Designing a minibinder against a cyanobacterial PadR-like regulator

The target was a PadR-like family transcriptional regulator from Cyanobacteriota, or possibly one domain of it. Every structure and binding outcome below came from prediction, and none was measured.

Target sequence: MALAHAILSVLINSPCSGYDLAKRFDQSVEGSVGFFWEASFQQIYRELNRLEEKGWLQAEKVLQENRPDKKIYSVTDSGKQQLCDWIVEAETATPLKNDLLVKLYAGYLVKRETIVSKLETHRREHHQRLAVYQEIEKKFFLKPQELPDDWKFKYVTLRCGIQSENAWLAWCDEMITFLSSPADTIDLKY

Starting binder, 64 residues: MKISAEELLSKSPKEMMDVIIQLTQENKDSGKSFFDNIEFDEDNEEDQKEEILDILLEYIMEYQ

Backbone model:
């Protein structure tokens, strides 16, 4: 159950209030299905209390000119150890679910142009994301080997995104070419 | 178009990515970065840039 570990991973380098923490999860949940983490404010505060009771988090009140006082959570040495123990555990494979691939598996049932159009749409979307990731790389990661270790691991995540988008683009290009070959698109209603 | 960093940072990772895609596409022919479209707080610019990066990395972790 990874809500606890998600909370620890955010707080380990960025102590913050329960409100600020809950906004990170709430922002990822708004209007979306299939996000990695969905948690309400109530669930976040319940988990924060549980983690504090376990001694994995500690809380410190910070007086503010605006009321009420701010409660700042940080990860304890015990919580860091728990996060490290979890990190070294083997991952269980998560099945990939991709509606596009299912549609392509049966794609011979519709007009070839419909399938090529879908691939072209997905290719555009991958190009759009790739362009953003490349701007991020240029802005923050010109010499990634010179960065502190926490920033090197940010680079690891970014490179996964870039390599994934390039792989999707290569696949889209190859299959658009393959499916656009002459001769096979007659007599289909769709 | 211009957007304050505070407004951008108030969005979910997906919403933030959608805005940034739009900015990047609008800038395609001008050579400007999407960072040029963001109005940063003078005293917090580097922190706000790092927050934007961190949220976009969360997007990447979710949208493989």
């Amino acid at each position: 159950m990874a809500l606890a570990h998600a909370i620890l991973s955010v707080l380990i380098n960025s102590p913050c209030s329960g409100y600020d923490l809950a906004k990170r999860f709430d922002q990822s949940v708004e209007g979306s299905v299939g996000f990695f983490w969905e948690a309400s404010f109530q669930q976040i505060y319940r988990e924060l209390n549980r983690l504090e009771e376990k001694g994995w988090l500690q809380a410190e009140k910070v007086l503010q000119e605006n009321r009420p006082d701010k409660k700042i959570y940080s990860v304890t040495d015990s919580g860091k150890q728990q996060l490290c123990d979890w990190i070294v555990e083997a991952e269980t494979a998560t099945p990939l679910k991709n509606d596009l691939l299912v549609k392509l598996y049966a794609g011979y049932l519709v007009k070839r142009e419909t399938i090529v159009s879908k691939l072209e749409t997905h290719r555009r979307e991958h190009h759009q994301r790739l362009a953003v990731y490349q701007e991020i790389e240029k802005k923050f990661f010109l010499k990634p080997q010179e960065l502190p270790d926490d920033w090197k691991f940010k680079y690891v995540t970014l490179r996964c995104g870039i390599q994934s988008e390039n792989a999707w683009l290569a696949w889209c290009d190859e299959m658009i070419t393959f499916l656009s070959s002459p001769a096979d698109t007659i007599d289909l209603k769709y | 178009m211009k957007i304050s960093a505070e407004e951008l940072l108030s969005k979910s990772p997906k919403e933030m990515m959608d805005v940034i895609i739009q900015l990047t596409q609008e800038n395609k022919d001008s050579g400007k970065s999407f960072f040029d479209n963001i109005e940063f707080d003078e005293d917090n610019e580097e922190d706000q840039k790092e927050e934007i990066l961190d949220i976009l990395l969360e997007y990447i972790m979710e949208y493989q």

The starting design sat mainly on its second and third helices. From helix 2, Met17, Ile20 and Ile21 covered a target patch formed by Gln128, Arg129, Val132 and Tyr133. In the following loop, Ser33 and the backbone of Phe34 hydrogen bonded to target Glu135, while Phe35 lay against target Lys139 and Phe140. Helix 3 set Leu53, Leu56, Leu57 and Ile60 on a largely hydrophobic surface that included target Ile136, Phe140, Phe141, Trp151, Thr157 and Leu158. Binder Glu50 and Asp54 formed salt bridges with target Lys154, and binder Glu58 formed one with target Arg24.

Each step mutated the running best, initially this design, and was compared with it.

Step 1. F35R + D54G was predicted to be very harmful. The variant could not be placed on the target with confidence. Arginine brought a positive charge to where binder Phe35 had rested on target Lys139 and Phe140. Glycine removed the salt bridge to target Lys154 and may have loosened helix 3. Either change could have been responsible.

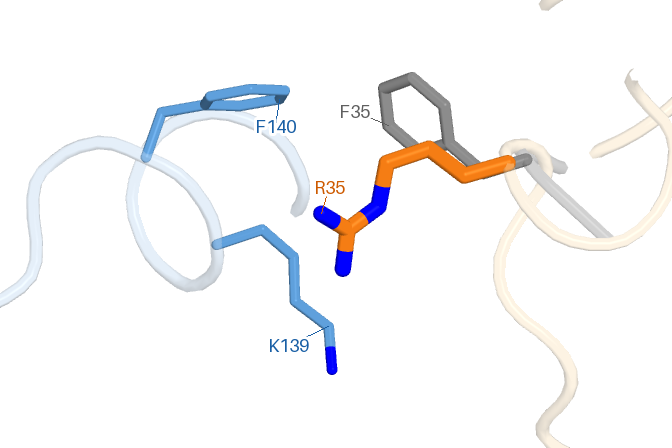
F35R near target Lys139 and Phe140, with the old side chain in gray, the new one in orange and target residues in blue. Only one of the repeated predictions is pictured each time, with dashes for its possible hydrogen bonds; the description keeps to bonds found in a majority of the models.

Step 2. S33D + E62L ranked lower. Binder Ser33 had hydrogen bonded to target Glu135, whereas aspartate, carrying the same charge as that glutamate, found no stable partner. Binder Glu62 had lain against the target's Phe35 and Phe36, but Leu62 met target Asn49 in a different binding pose. With the whole binder repositioned, the loss could not be assigned to one contact.

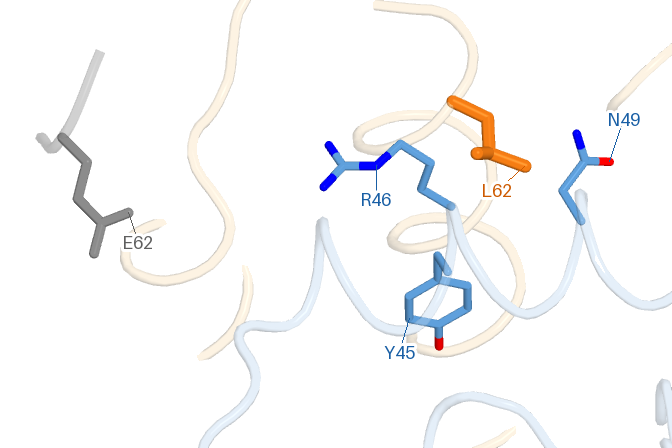
E62L with target Tyr45, Arg46 and Asn49, the old binder superimposed on the new pose.

Step 3. On its own, K32L underperformed badly in silico. Binder Lys32, in the loop, had only grazed target Glu135, yet the leucine variant had no reliable pose. The lysine may have offered a useful opposite charge or supported the loop's shape, but so light a contact did not explain so large a drop.

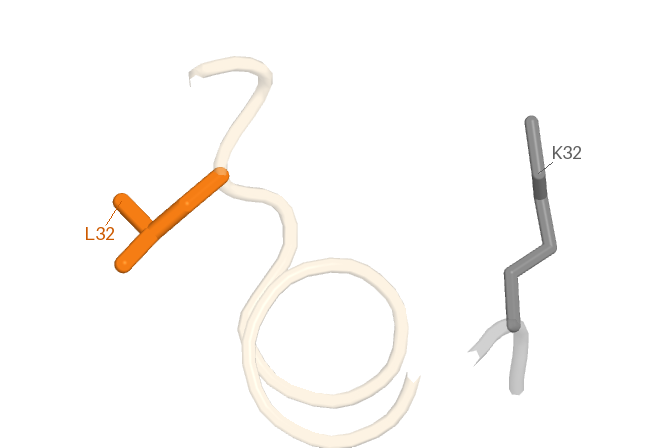
K32L, with the variant superimposed on the earlier pose and no target residue near enough to draw.

Step 4. M17Q + L57F was computed to be strongly unfavorable. Binder Met17 had covered target Arg129, Val132 and Tyr133, and the more polar glutamine only brushed Arg129 and Tyr133. Phe57 kept the leucine's contacts with target Lys154 and Leu158 but traded Thr157 for Ile136 and Phe141. The pose shifted, and binder Lys49 came away from target Lys139 and Phe140. The ring reached new neighbors, but perhaps only by displacing the helix.

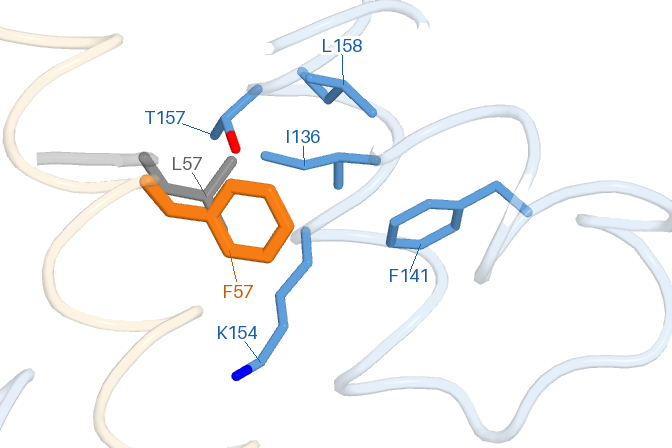
L57F among target Ile136, Phe141, Lys154, Thr157 and Leu158.

Step 5. L57Y ranked far lower. Binder Leu57 had fitted against target Lys154, Thr157 and Leu158, and tyrosine left the complex without a dependable pose. As a lone mutation, it showed that this position was sensitive in its own right. The likely reason was too little room for a rigid ring and its hydroxyl.

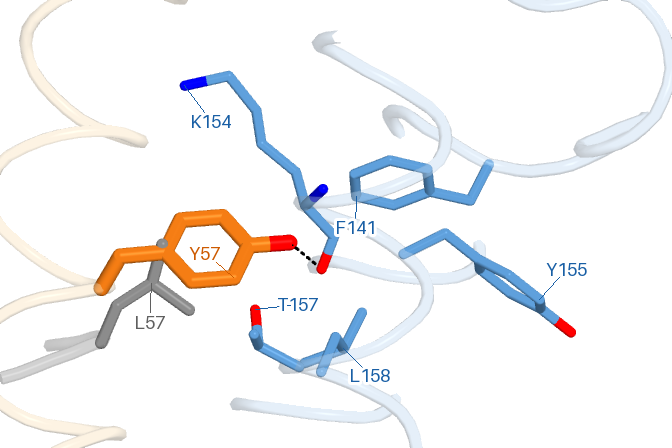
L57Y with target Phe141, Lys154, Tyr155, Thr157 and Leu158.

Step 6. The prediction for L9A + L57F + E58Y was that it was severely harmful. No convincing pose emerged. Binder Leu9, in helix 1, had no regular target contact, though shortening it could have weakened the fold. Tyr58 gave up the salt bridge to target Arg24, and Phe57 again put a ring beside target Lys154 and Leu158. The result agreed with steps 4 and 5 without isolating a cause.

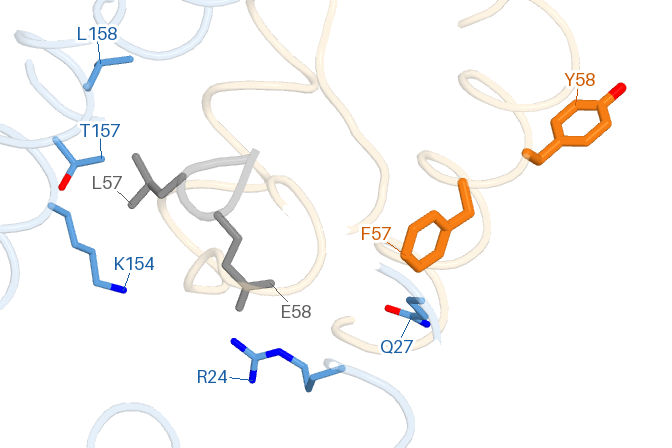
L57F and E58Y with target Arg24, Gln27, Lys154, Thr157 and Leu158, the variant superimposed on the earlier pose.

Step 7. F35E + L57V underperformed in silico. Glutamate made only glancing contact with target Lys139 and Phe140, so an opposite charge for the lysine did not appear to replace the ring's packing. The shorter Val57 kept target Thr157 but no longer reached Lys154 or Leu158. Binder Ser33 also lost its hydrogen bond, and binder Lys49 its packing against target Lys139.

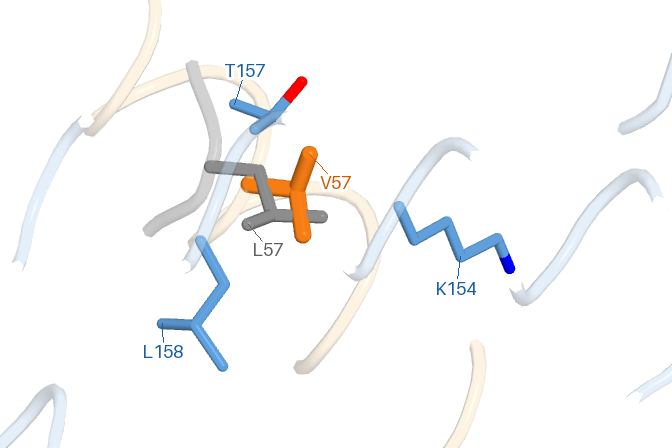
L57V beside target Lys154, Thr157 and Leu158.

Step 8. F34I + Y63L came out as highly unfavorable in the computation. The binder's placement became uncertain. Binder Phe34 had both lain against target Glu135 and hydrogen bonded to it through the backbone, while Tyr63, near the binder's end, had only skimmed the target's Phe35. Isoleucine has the same backbone groups, but its branching may have altered the loop that positioned them. A contribution from Y63L could not be excluded.

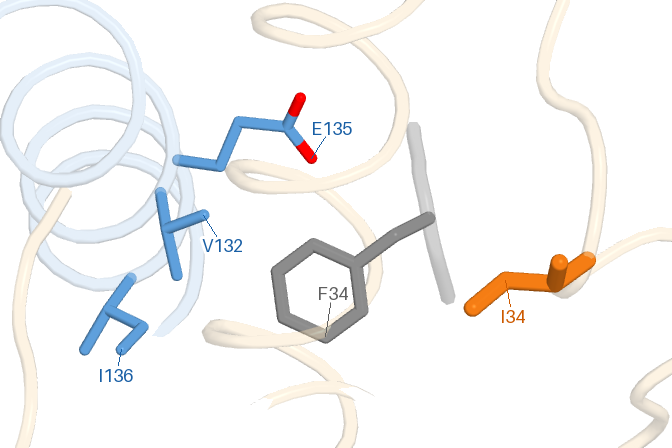
F34I with target Val132, Glu135 and Ile136, the variant superimposed on the earlier pose.

Step 9. E42D ranked higher and became the running best. This binder loop position had no lasting contact with the target before or after. The mutation kept the charge and shortened the side chain by one carbon, which might have suited the loop, but the contacts offered no explanation.

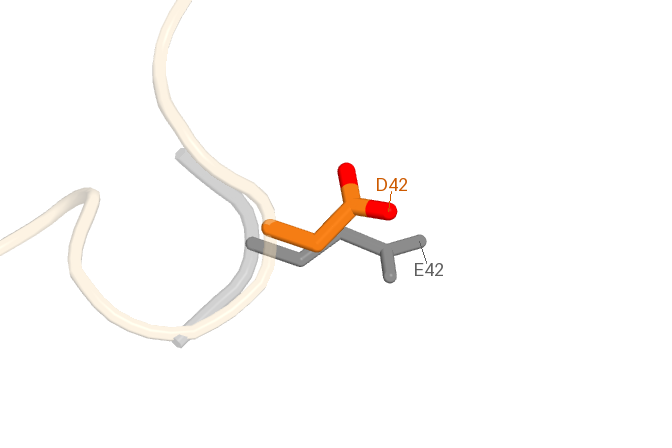
E42D, with no target residue near enough to draw.

Step 10. K49L + E58M was predicted to be helpful, and both mutations were carried forward. Binder Lys49 had held its positive charge close to target Lys139. Leucine kept the packing on Lys139 and Phe140 without that repulsion. Met58 surrendered the salt bridge to target Arg24 but lay against Val10, Arg24 and Phe25, a patch suited to a flexible nonpolar chain, and binder Glu51 took over the salt bridge. Binder Phe34 also gained target Val132, while Ser33 lost its hydrogen bond. Both mutations made chemical sense, and their shares of the gain were unknown.

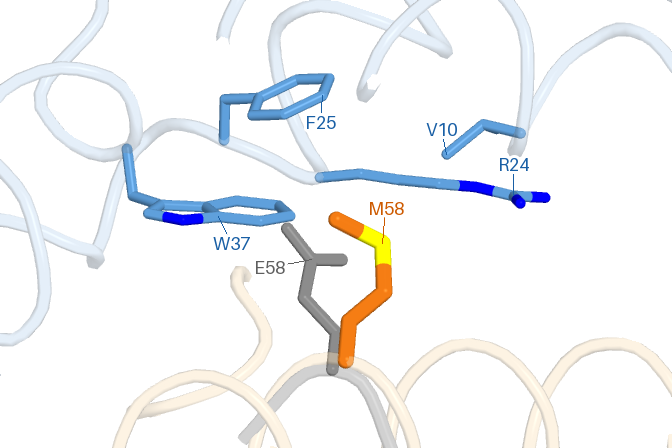
E58M with target Val10, Arg24, Phe25 and Trp37.

Step 11. L57A + E62K was computed to be unfavorable. Binder Lys62 formed a salt bridge with target Asp26, where the glutamate had only brushed target Gln27 and Trp37. Alanine, however, left just a faint contact with target Thr157 in place of the leucine's packing. Nearby contacts rearranged, with binder Leu53 losing target Phe141 and binder Glu50 nearing the like-charged target Asp150. The new salt bridge probably could not make up for an underfilled site at 57.

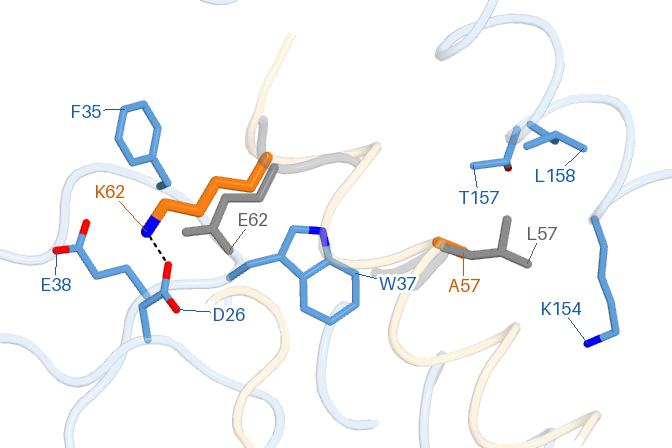
E62K and L57A with target residues including Asp26, Trp37, Lys154, Thr157 and Leu158.

Step 12. L56Y + M58L ranked much lower. Binder Tyr56 added target Val132 to the leucine's contact with Ile136, while Leu58 kept only Arg24 of the methionine's patch. Binder Ser33 regained its hydrogen bond, but Glu50 lost its salt bridge to target Lys154. Crowding at 56 and reduced reach at 58 were both plausible causes.

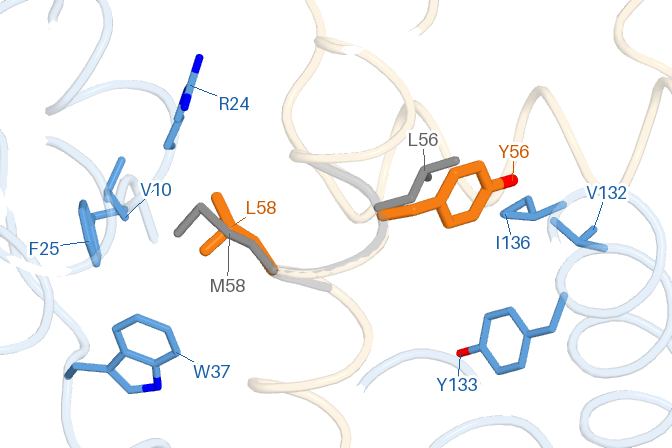
M58L and L56Y with target residues including Val10, Arg24, Phe25, Val132 and Ile136.

Step 13. In silico, K14E + E50D + D54V underperformed the running best. Position 14, in binder helix 2, grazed target Gln27 with either charge. The shorter Asp50 hardly reached target Trp151 and lost the salt bridge to Lys154. Val54 removed the other bridge to that lysine and only skimmed target Ser14 and Arg24. Leaving Lys154 without its acidic partners was the likeliest cost, although binder Glu51 also moved near the like-charged target Asp20.

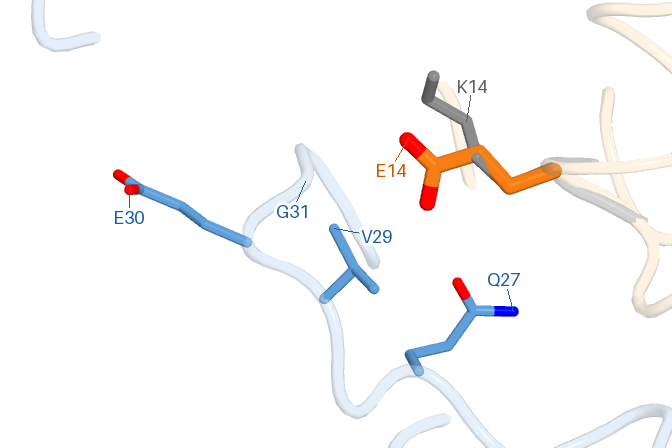
K14E with target Gln27, Val29, Glu30 and Gly31.

Step 14. I21M + F35Y was predicted to be harmful. Binder Met21 extended the isoleucine's contact with target Gln128 to Arg129 and Val132, and binder Thr24 settled against target Ala131. Tyr35 kept target Lys139 and Phe140 but lost Ile136, which the phenylalanine had been touching in the running best. Binder Leu49 also left target Lys139, and the Glu50 salt bridge broke. Wider coverage by helix 2 may have come at the expense of the loop and helix 3.

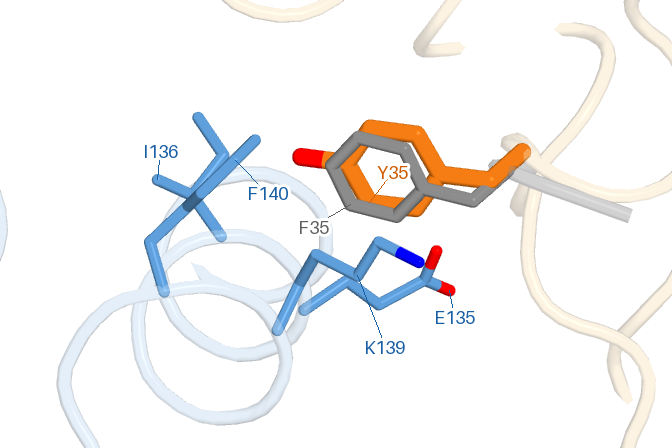
F35Y with target Glu135, Ile136, Lys139 and Phe140.

Step 15. E15F + M17F fell far lower in the ranking. Binder position 15 had no consistent target contact with either side chain. Phe17 retained target Arg129 and Tyr133 but lost Val132. Binder Ile21 and Thr24 gained packing, whereas Tyr59 came off target Arg129 and Ile60 off target Thr157 and Leu158. The stiffer ring at 17 may have propped helix 3 away from the surface.

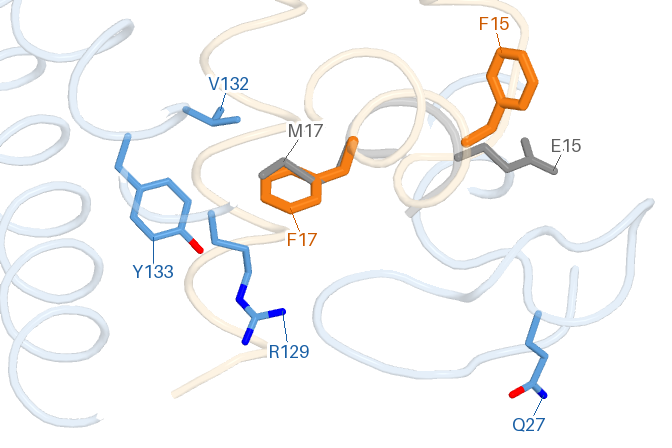
M17F and E15F with target Gln27, Arg129, Val132 and Tyr133.

Step 16. T24V + M61I + E62M outperformed the running best in silico and replaced it. Binder Val24, like the threonine, only lightly touched target Ala131, Val132 and Glu135. Ile61 firmed up the methionine's weak contact with target Thr157. Met62 lay against target Phe25 and Gln27, where the glutamate had made only marginal contacts with Gln27 and Trp37. Binder Ile60 gained target Gly161, although Met58 lost target Val10. Closer nonpolar packing at the end of helix 3 was a reasonable explanation, but no mutation was tested alone.

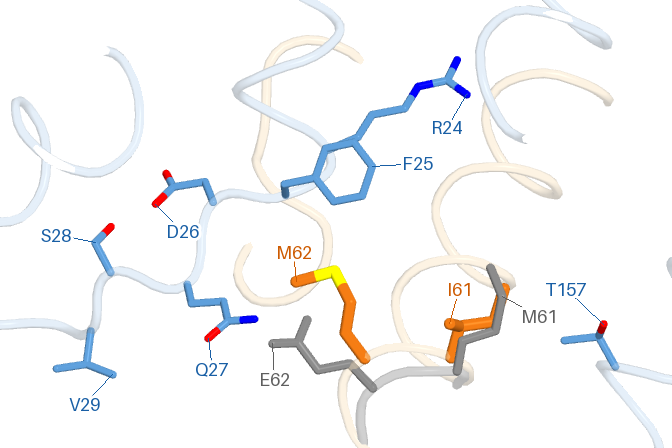
E62M and M61I with target residues including Phe25, Asp26, Gln27 and Thr157.

Step 17. V24A + E50M + I60S ranked lower. Binder Ala24 kept only a light touch on target Glu135. Met50 held target Trp151 and added Phe140, but could not form the salt bridge to Lys154. The small, polar Ser60 retained only Tyr133 from the isoleucine's contacts with target Tyr133, Thr157, Leu158 and Gly161. Binder Leu49, Leu53 and Leu57 also lost contacts, suggesting that helix 3 was less well seated overall.

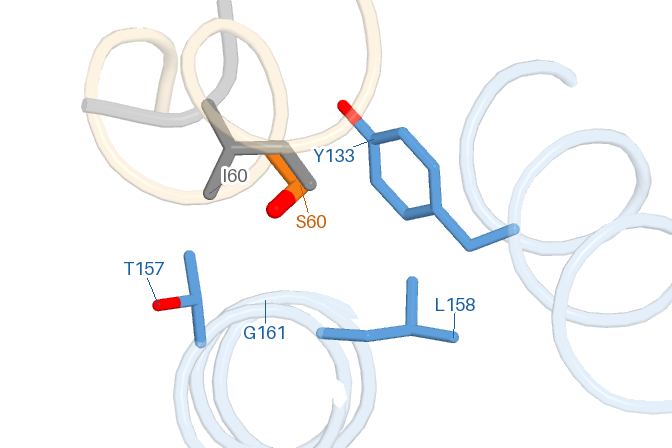
I60S with target Tyr133, Thr157, Leu158 and Gly161.

The overall best was the design from step 16, carrying T24V + E42D + K49L + E58M + M61I + E62M. It ranked far higher than the start, and its interface was predicted with confidence. At its edges, binder Ser12 and Pro13 lay against target Asp26 and Arg24 respectively, binder Glu15 formed a salt bridge with target Lys23, and binder Gln64 hydrogen bonded to target Ser164.

Final sequence: MKISAEELLSKSPKEMMDVIIQLVQENKDSGKSFFDNIEFDDDNEEDQLEEILDILLMYIIMYQ

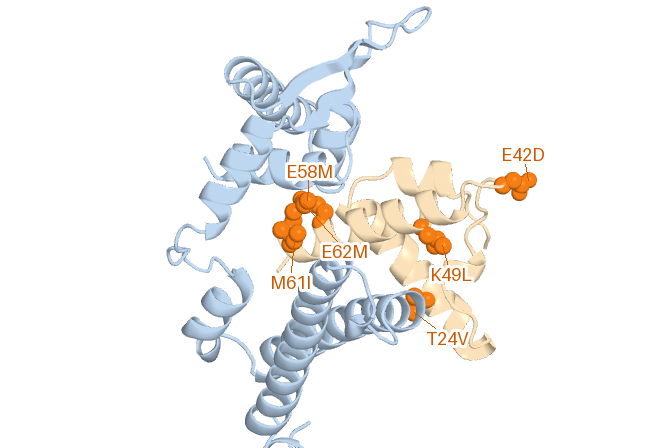
The final complex, with the target in pale blue, the binder in pale orange and side chains that differ from the start as orange spheres.

For this target, the predictions favored a helix 3 lined with medium-sized nonpolar side chains. Binder Leu53, Leu56, Leu57 and Ile60 formed the center, spanning the target surface from Ile136 and Phe140 to Leu158 and Gly161. Leucine looked best at 57, since every variant with a larger or smaller residue there ranked lower. Around that center, the favored design used Leu49 beside target Lys139, Ile61 on target Thr157, and methionines at 58 and 62 to reach target Phe25. It kept Glu50 and Asp54 as acidic partners for target Lys154, a flexible Met17 over target Arg129, Val132 and Tyr133, and loop residues Phe34 and Phe35 along target Glu135 to Phe140.

The predictions argued most directly against tyrosine at binder position 57 and leucine at 32. With less certainty, because the mutations came in groups, they also disfavored rings at 17 and 56, small residues at 57 and 60, positive charge beside target Lys139, replacing either loop phenylalanine, and leaving target Lys154 unpaired.